# Tuning a nanobody against a DUF4325 protein

The target is a DUF4325 domain-containing protein from Neisseriales, and the sequence used here may be just one domain of it. The binding site is mostly helical, with charged and greasy side chains close together, and takes in the end of the chain.

Target sequence: MVTISVASKVKEAYTYENGRTVFNAINNEFEKGNDVELSFDGFTVIPSSFANGCFVVLLEKYGFDRIKQNLKIIHSTKQINQMIKSRLEFENVRINQM

Starting nanobody: QVQLVETGGGLVQAGGSLRLSCAASGNIDSIGYMGWFRQAPGKQRELVAAIIASGVTKYADSVKGRFTISRDNTKGSVYLQMNSLKPEDTAVYYCAAKDFGPDINDYSYWGRGTQVTVSS

Here is the predicted structure of the unmutated complex.
Amino acid sequence: MVTISVASKVKEAYTYENGRTVFNAINNEFEKGNDVELSFDGFTVIPSSFANGCFVVLLEKYGFDRIKQNLKIIHSTKQINQMIKSRLEFENVRINQM
Amino acid sequence: QVQLVETGGGLVQAGGSLRLSCAASGNIDSIGYMGWFRQAPGKQRELVAAIIASGVTKYADSVKGRFTISRDNTKGSVYLQMNSLKPEDTAVYYCAAKDFGPDINDYSYWGRGTQVTVSS
Repeated sequence: MVTISVASKVKEAYTYENGRTVFNAINNEFEKGNDVELSFDGFTVIPSSFANGCFVVLLEKYGFDRIKQNLKIIHSTKQINQMIKSRLEFENVRINQM
Repeated sequence: QVQLVETGGGLVQAGGSLRLSCAASGNIDSIGYMGWFRQAPGKQRELVAAIIASGVTKYADSVKGRFTISRDNTKGSVYLQMNSLKPEDTAVYYCAAKDFGPDINDYSYWGRGTQVTVSS
């Protein structure tokens, strides 16, 4: 289990590109066979653009079950958790109904 | 950038089988979706089958049960096994790919196409 701090990878958690930077860090650990704890310490909200670049790209690459099993969100807020959940659930339905 | 090259097209009798292959080169780690489209003379290009990196597939209703798409993420290859071919499957078949990301609207990378002709 490897802990990744969002704040250690980006100054802001706003843009799609910020999301992709965090995605790359998670993906590097997944390719090594490590589970990841992702810490949102220092952040209270994220917009959908960040969630798209990070979590929806993970969904497209690994699928929903791998994310649920191998990624844990820690030091988060209700708003961050809801954004991640809603983006993943919406996109998971869209992908399966392509 | 990504380049796509199709192989495996040709002439086949109705009821026959054909396997199309598509090799991707370049920055293949960015590719989230791969698929096959086809266009018959006088018709719009249509999706035949698509597969995303996670393995989820989609098929056009006209090919379900006869065609199978598969993908080798390591090689950046996608394949279309076409069984029980019909004259109406005659078309140019295009390999296409799209980067990861829900905001990427359309397939951005296209092969030159390969002709499939199904005779009576």

Residues are numbered sequentially along each chain, not by an antibody scheme. All structures and binding effects here are computed, and none has been measured. Each mutant is built on the current lead and compared with it, beginning with the starting nanobody, which reaches the target through all three CDR loops.

## 1. What does Lys58→Tyr/Phe100→Tyr/Gly101→Lys/Pro102→Trp do?

The binder's Lys58 hydrogen-bonds to the backbone of target Met98. In CDR3, Phe100 rests against target Val57, Glu60 and Lys61, Gly101 makes a backbone hydrogen bond to Glu60, and Pro102 sits on target Asn52 and Val56.

The calculation strongly disfavors this mutant and finds no reliable pose. Added bulk may crowd CDR3, but no single mutation can be blamed.

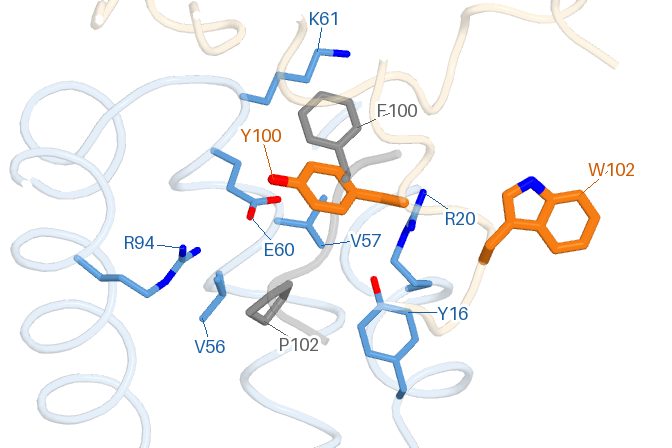
Phe100→Tyr/Pro102→Trp laid onto the earlier pose, with old side chains gray, new ones orange and target residues, including Val56, Val57, Glu60 and Lys61, blue. Throughout, dashed lines are the polar contacts of just the one model drawn; the discussion ignores those that don't recur across predictions.

## 2. How does Ser108→Pro affect binding?

Ser108, in the binder's CDR3, has no lasting contact with the target.

Predicted binding is stronger, and this mutant becomes the lead. Proline makes no steady contact either, though binder Ile52 now also leans on target Glu60. The ring restricts the backbone and may help hold the loop in shape.

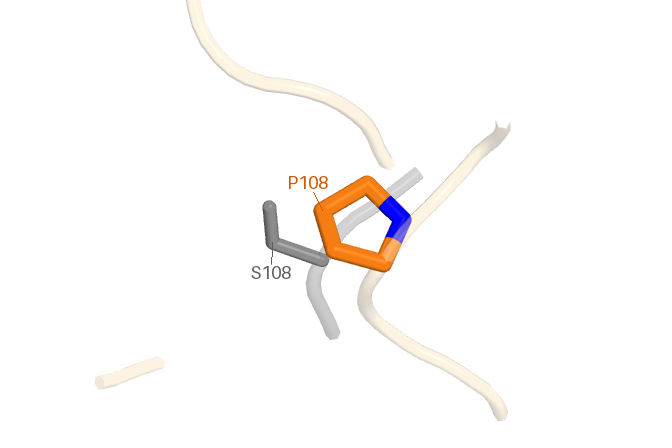
Ser108→Pro, with no target residue near enough to draw.

## 3. What happens with Val56→Met?

The binder's Val56, in CDR2, lies against target Ile95.

The mutation is disfavored by the calculation. Methionine reaches target Asn96 as well as Ile95, but binder Lys58 loses a hydrogen bond the lead makes to the backbone of target Gln97. The longer chain may nudge the target's tail aside.

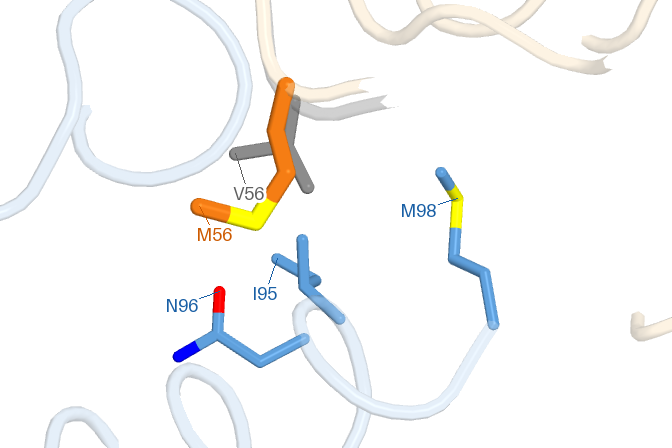
Val56→Met beside target Ile95, Asn96 and Met98.

## 4. How does Ile52→Asp/Val56→Leu/Lys58→Met/Pro102→Glu fare?

In CDR2, Ile52 touches target Glu60 and Ile95, Val56 touches Ile95, and Lys58 bonds to the backbone of target Gln97 and Met98. In CDR3, Pro102 covers target Asn52 and Val56.

Predicted binding is far weaker, with no dependable pose. Placing two acids near target Glu60 could be costly, though the four effects cannot be separated.

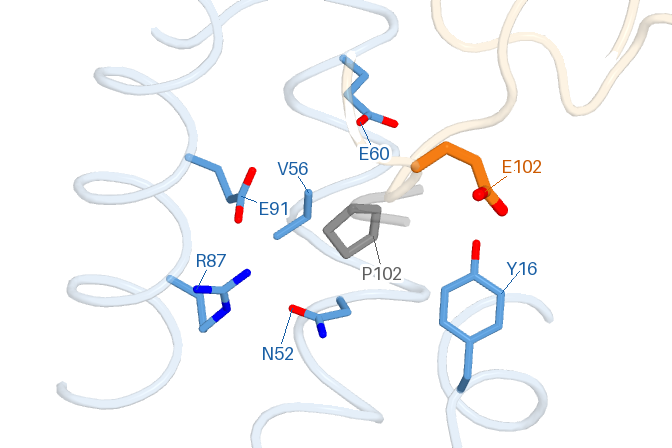
Pro102→Glu laid onto the earlier pose, near target Asn52, Val56, Glu60 and Glu91.

## 5. What comes of Gly101→Ile?

The binder's Gly101 has no side chain and holds target Glu60 through a backbone hydrogen bond.

This mutation is heavily disfavored, and the calculation cannot place the binder with confidence. The loop probably needs glycine's small size or backbone freedom to sit so close to the helix.

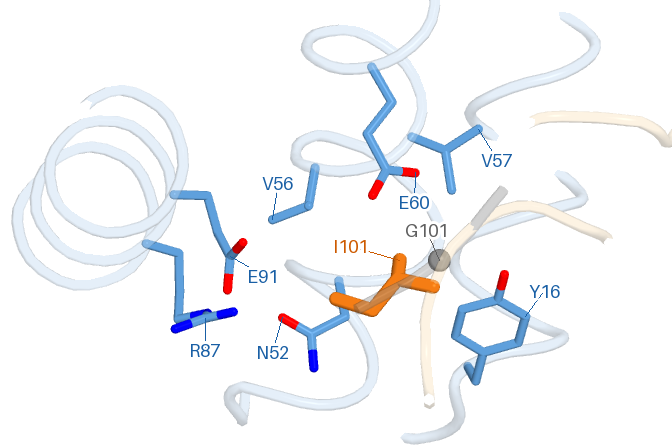
Gly101→Ile amid target Tyr16, Asn52, Val56 and Glu60.

## 6. What is the effect of Lys58→Tyr alone?

Binder Lys58 lies along target Met98 and hydrogen-bonds to the backbone of both Gln97 and Met98.

Predicted binding is weaker. Tyrosine keeps the Met98 packing but makes neither bond, and binder Pro102 slips off target Val56. A new salt bridge from binder Asp99 to target Arg20 does not compensate. Lysine's flexible, charged tip seems better suited to the exposed end of the chain.

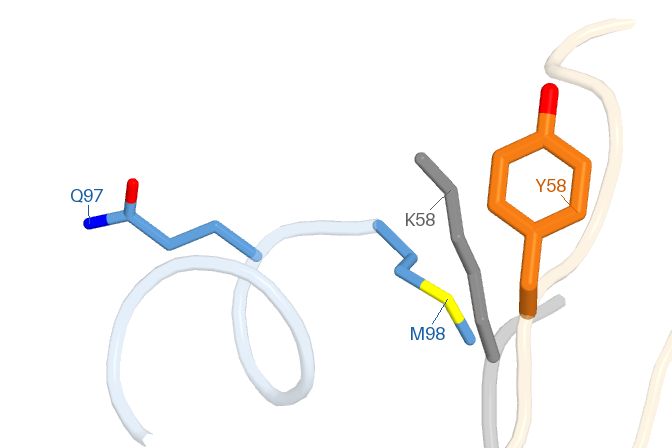
Lys58→Tyr next to target Gln97 and Met98.

## 7. What does Phe100→Asp do?

The ring of binder Phe100 lies across target Val57, Glu60 and Lys61.

The calculation disfavors the swap by a wide margin and settles on no trustworthy pose. Aspartate is probably too short and polar to cover this patch, and it brings negative charge close to Glu60.

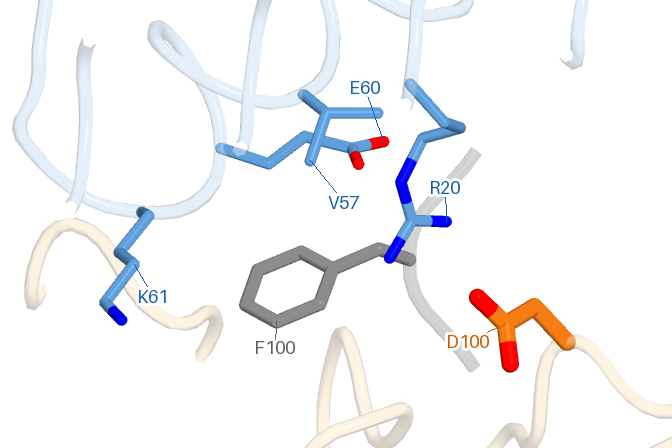
Phe100→Asp laid onto the earlier pose, by target Arg20, Val57, Glu60 and Lys61.

## 8. And Phe100→Arg?

Here a long, positive side chain replaces the same binder ring over target Val57, Glu60 and Lys61.

Predicted binding is much weaker. Arginine touches all three residues, but its charge sits near Lys61, and binder Tyr33 loses its hydrogen bond and packing with Glu60. With both charges disfavored, the patch appears to prefer a neutral, hydrophobic cover.

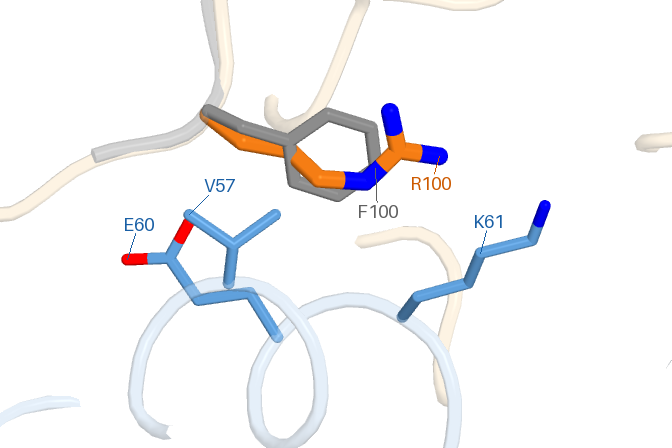
Phe100→Arg against target Val57, Glu60 and Lys61.

## 9. What follows from Tyr33→Asn/Ile52→Asn/Ala53→Arg/Phe100→Asp?

Tyr33, in CDR1, hydrogen-bonds to target Glu60 and rests on Met98. Binder Ile52 and Phe100 also press on Glu60, while Ala53 only grazes Glu60 and Lys61.

The mutant is strongly disfavored and has no convincing pose. Phe100→Asp does that much alone, so we learn little about the other three mutations.

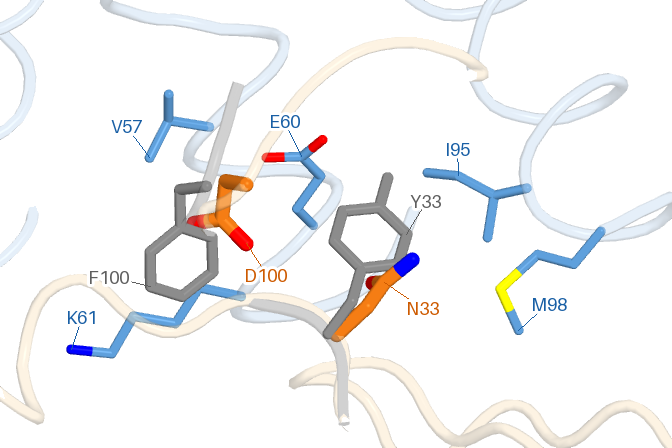
Phe100→Asp/Tyr33→Asn laid onto the earlier pose, near target Val57, Glu60, Lys61 and Met98.

## 10. How does Ile52→Val change things?

Binder Ile52 touches target Glu60 and Ile95, and valine is one carbon smaller.

The calculation favors this mutant, making it the new lead. Valine keeps the Glu60 contact but not the one with Ile95, and binder Lys58 gives up its bond to target Gln97. Those losses do not explain the gain, but a smaller residue may let CDR2 settle more comfortably.

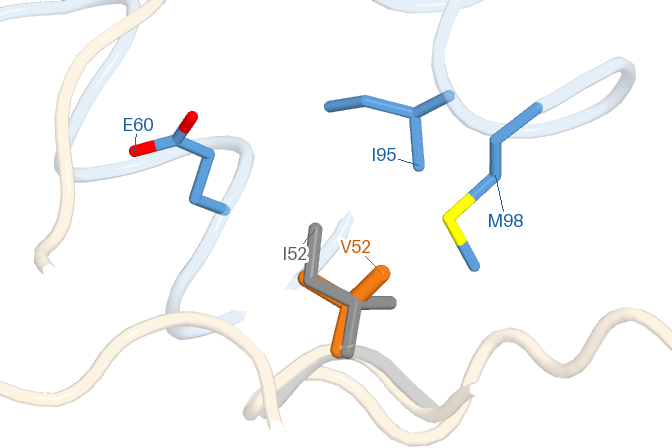
Ile52→Val with target Glu60, Ile95 and Met98.

## 11. What about Ser54→Asn/Asp99→Glu/Asp103→Asn/Asn105→Pro?

Ser54, in CDR2, shares a backbone-to-backbone hydrogen bond with target Glu60 and touches Tyr62. The three CDR3 residues have no steady contacts.

Predicted binding is stronger, so all four mutations carry forward. Asn54 keeps serine's contacts, adds a hydrogen bond to the backbone of target Leu59, and nestles against Glu60 and Gly63. Binder Asn103 just brushes target Asn52, while Glu99 and Pro105 stay clear. An amide suits the exposed backbone at a helix end, but the gain belongs to the set.

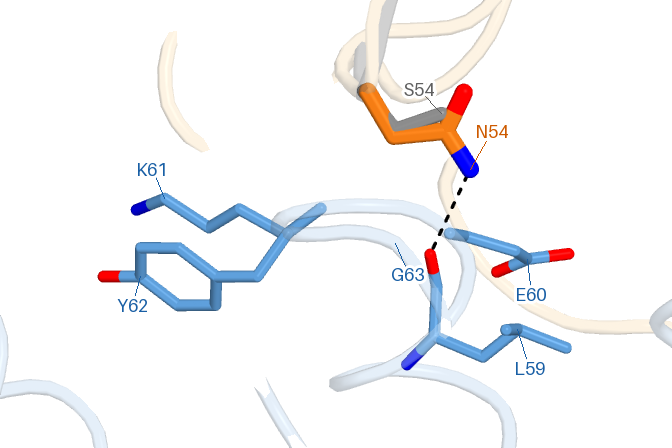
Ser54→Asn beside target Leu59, Glu60, Tyr62 and Gly63.

## 12. How does Asn54→Asp/Val56→Leu/Phe100→Asn/Pro102→Glu compare?

Binder Asn54 bonds to the backbone of target Leu59 and Glu60, and binder Val56 now touches target Ile95 and Asn96. Phe100 and Pro102 cover the helix carrying Glu60.

The calculation heavily disfavors the combination and leaves its pose uncertain. Aspartate lacks asparagine's side-chain hydrogen-bond donor, and CDR3 loses two nonpolar rings. Any of these changes might contribute.

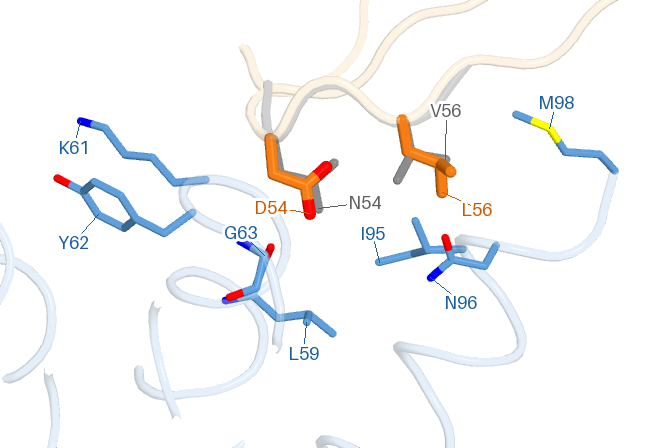
Asn54→Asp/Val56→Leu laid onto the earlier pose, near target Leu59, Gly63, Ile95 and Asn96.

## 13. What happens with Tyr33→Lys/Ala53→Tyr/Thr57→Lys/Pro102→Asn?

Binder Tyr33 bonds to and lies against target Glu60, and Ala53 skims Glu60 and Lys61. Binder Thr57 has no steady partner, and Pro102 rests on target Asn52 and Val56.

Predicted binding is far weaker. Tyr53 reaches target Lys61, but Lys33 loses the hold on Glu60 and sits near the like-charged target Arg94. Binder Lys57 and Asn102 make no lasting contact. Lost packing and repulsion plausibly both play a part.

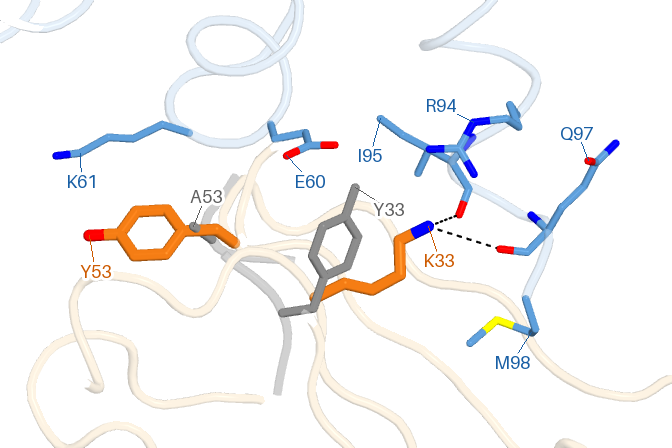
Tyr33→Lys/Ala53→Tyr near target Glu60, Lys61 and Arg94.

## 14. What does Val52→Ile/Asn54→Ser/Pro102→Gly/Pro108→Ser do?

Three of these restore starting residues. Binder Val52 touches target Glu60, Asn54 grips the end of that helix, Pro102 sits on target Asn52 and Val56, and Pro108 has no steady contact.

The mutant is strongly disfavored. Ile52 meets target Ile95 and Met98 instead, Ser54 keeps only the backbone bond to Glu60, and Gly102 scarcely reaches Glu60. Ser108 stays clear, and binder Val56 loses target Asn96. This mutant cannot show which loss matters most.

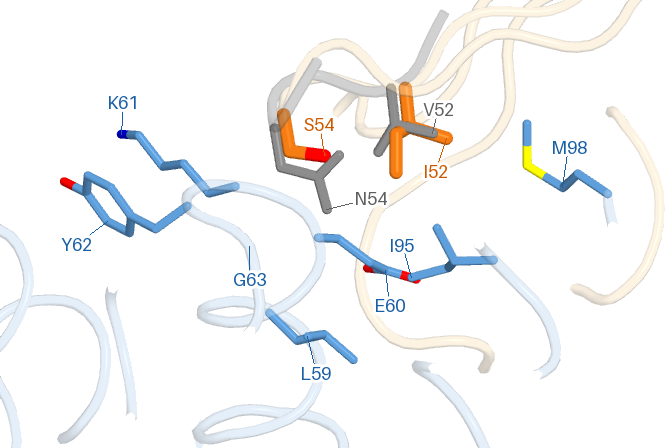
Asn54→Ser/Val52→Ile with target Leu59, Glu60, Ile95 and Met98.

## 15. What is the effect of Ile104→Thr?

Ile104 is a hydrophobic CDR3 residue with no consistent target contact.

The calculation favors threonine, and the mutant takes over as lead. Threonine has no steady contact either, so the interface offers no explanation. A smaller, polar side chain may simply suit this part of the loop.

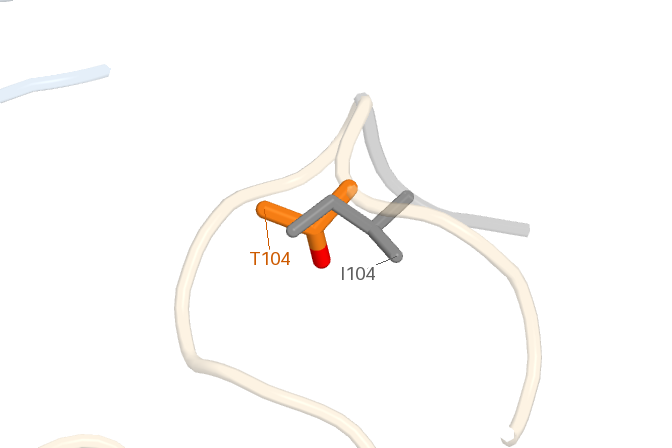
Ile104→Thr, with no target residue within drawing range.

## 16. How does Val52→Met fare?

In the current lead, binder Val52 touches target Glu60 and Met98.

Predicted binding is much weaker. Methionine adds target Ile95 to those contacts and binder Asn54 gains a hydrogen bond to the Glu60 backbone, yet binder Val56 loses target Asn96. Since valine also outperforms isoleucine, space here is probably tight, and extra contacts need not mean a better fit.

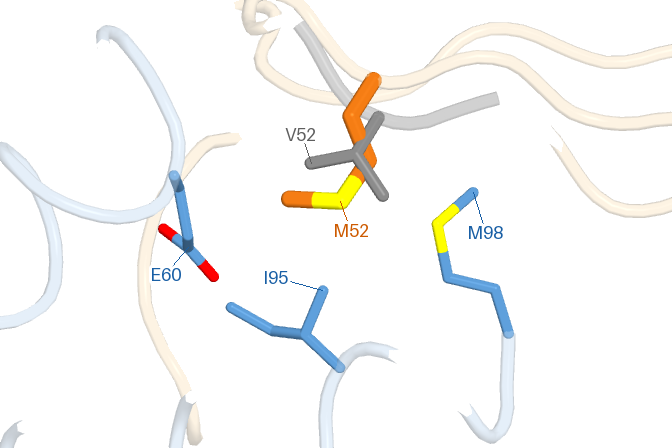
Val52→Met among target Glu60, Ile95 and Met98.

## 17. What comes of Pro102→Met?

The compact ring of binder Pro102 sits on target Asn52 and Val56.

The mutation is disfavored by the calculation. Methionine, though longer and also nonpolar, finds no steady contact. Proline likely works by fixing a bend in the loop that sets its ring against the helix.

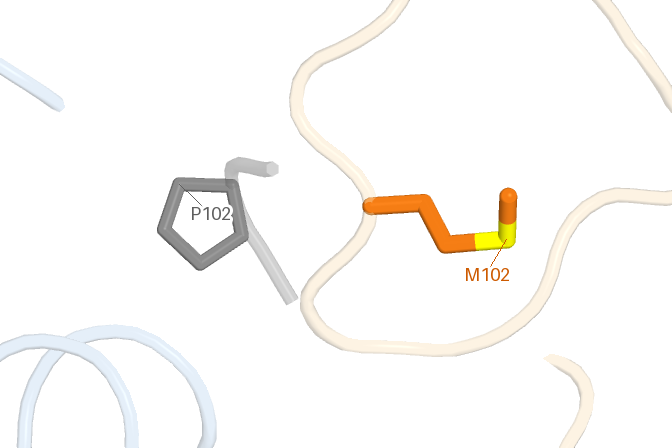
Pro102→Met, with the old binder laid onto the new pose and no target residue close enough to draw.

## 18. What does Gly101→Lys do alone?

Binder Gly101 lies between Phe100 and Pro102, its backbone bonded to target Glu60.

Predicted binding becomes far weaker. Lysine keeps that bond and reaches target Tyr16, Asn52 and Val56, but its charge approaches target Arg87, and binder Pro102 loses both its contacts. As uncharged isoleucine is also heavily disfavored, crowding is the likelier common cause.

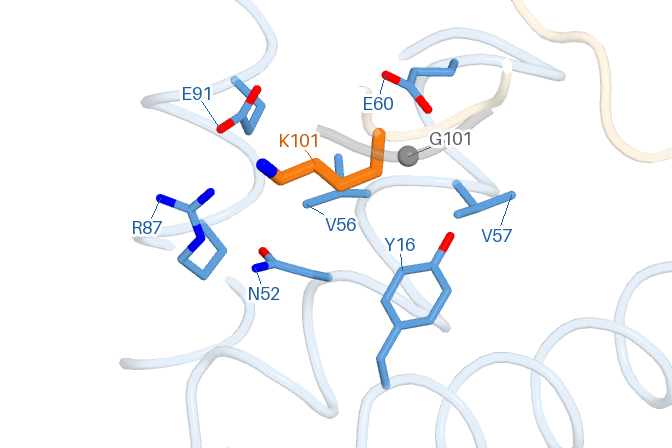
Gly101→Lys near target Tyr16, Asn52, Val56, Glu60 and Arg87.

## 19. What happens with Pro102→Gly alone?

This mutation removes the binder ring that covers target Asn52 and Val56.

The calculation strongly disfavors it. Glycine makes no lasting contact and probably loosens the loop, which could explain why it costs more than methionine. This mutation alone could account for the large drop in mutant 14.

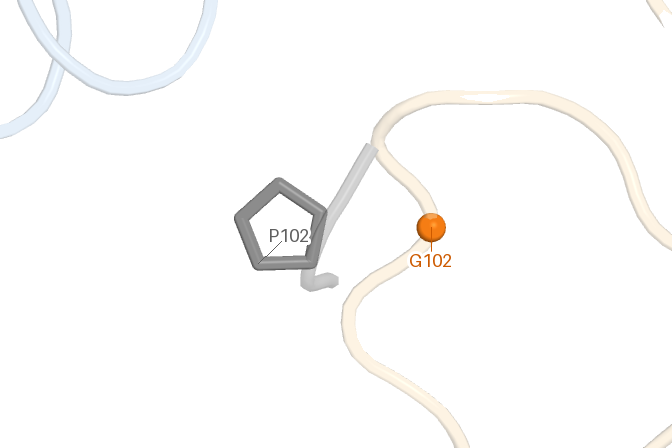
Pro102→Gly, with the old binder laid onto the new pose and no target residue near enough to show.

## What does this target want from a binder?

The best design is mutant 15, which carries Ile52→Val/Ser54→Asn/Asp99→Glu/Asp103→Asn/Ile104→Thr/Asn105→Pro/Ser108→Pro. Its predicted binding is far stronger than the starting nanobody's, and its interface is modelled with confidence.

Final nanobody: QVQLVETGGGLVQAGGSLRLSCAASGNIDSIGYMGWFRQAPGKQRELVAAIVANGVTKYADSVKGRFTISRDNTKGSVYLQMNSLKPEDTAVYYCAAKEFGPNTPDYPYWGRGTQVTVSS

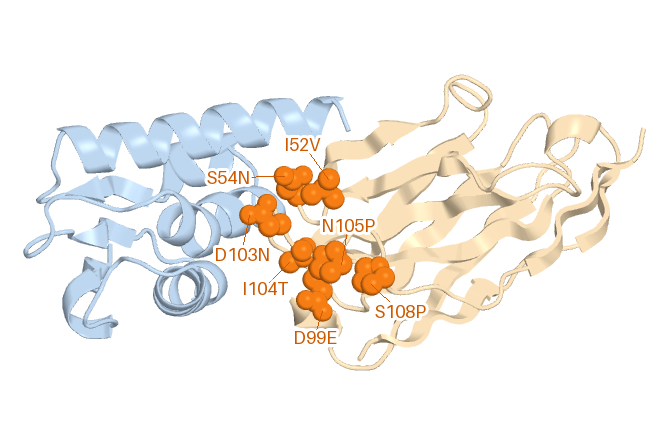
The final complex, with the target pale blue, the binder pale orange and side chains that differ from the start as orange spheres.

The predictions favor a binder that surrounds target Glu60. Binder Tyr33 and the backbones of Asn54 and Gly101 hydrogen-bond to it, while Val52 and Phe100 rest against it. In CDR3, the preferred pattern is a neutral aromatic ring at 100 over target Val57 and Lys61, glycine at 101, and proline at 102 against target Asn52 and Val56.

In CDR2, the calculation prefers compact valines at 52 and 56, and a lysine at 58 that bonds to the backbone of target Met98. Asparagine at 54 fits the helix end near target Leu59, although its benefit is seen only alongside other mutations. Away from the interface, Thr104 and Pro108 are each favored, perhaps through their effect on the loop.

The predictions argue against charge at binder position 100, bulk at 101, replacing the proline at 102, and longer side chains at 52 or 56. On this surface, they favor a close fit over simply touching more of the target.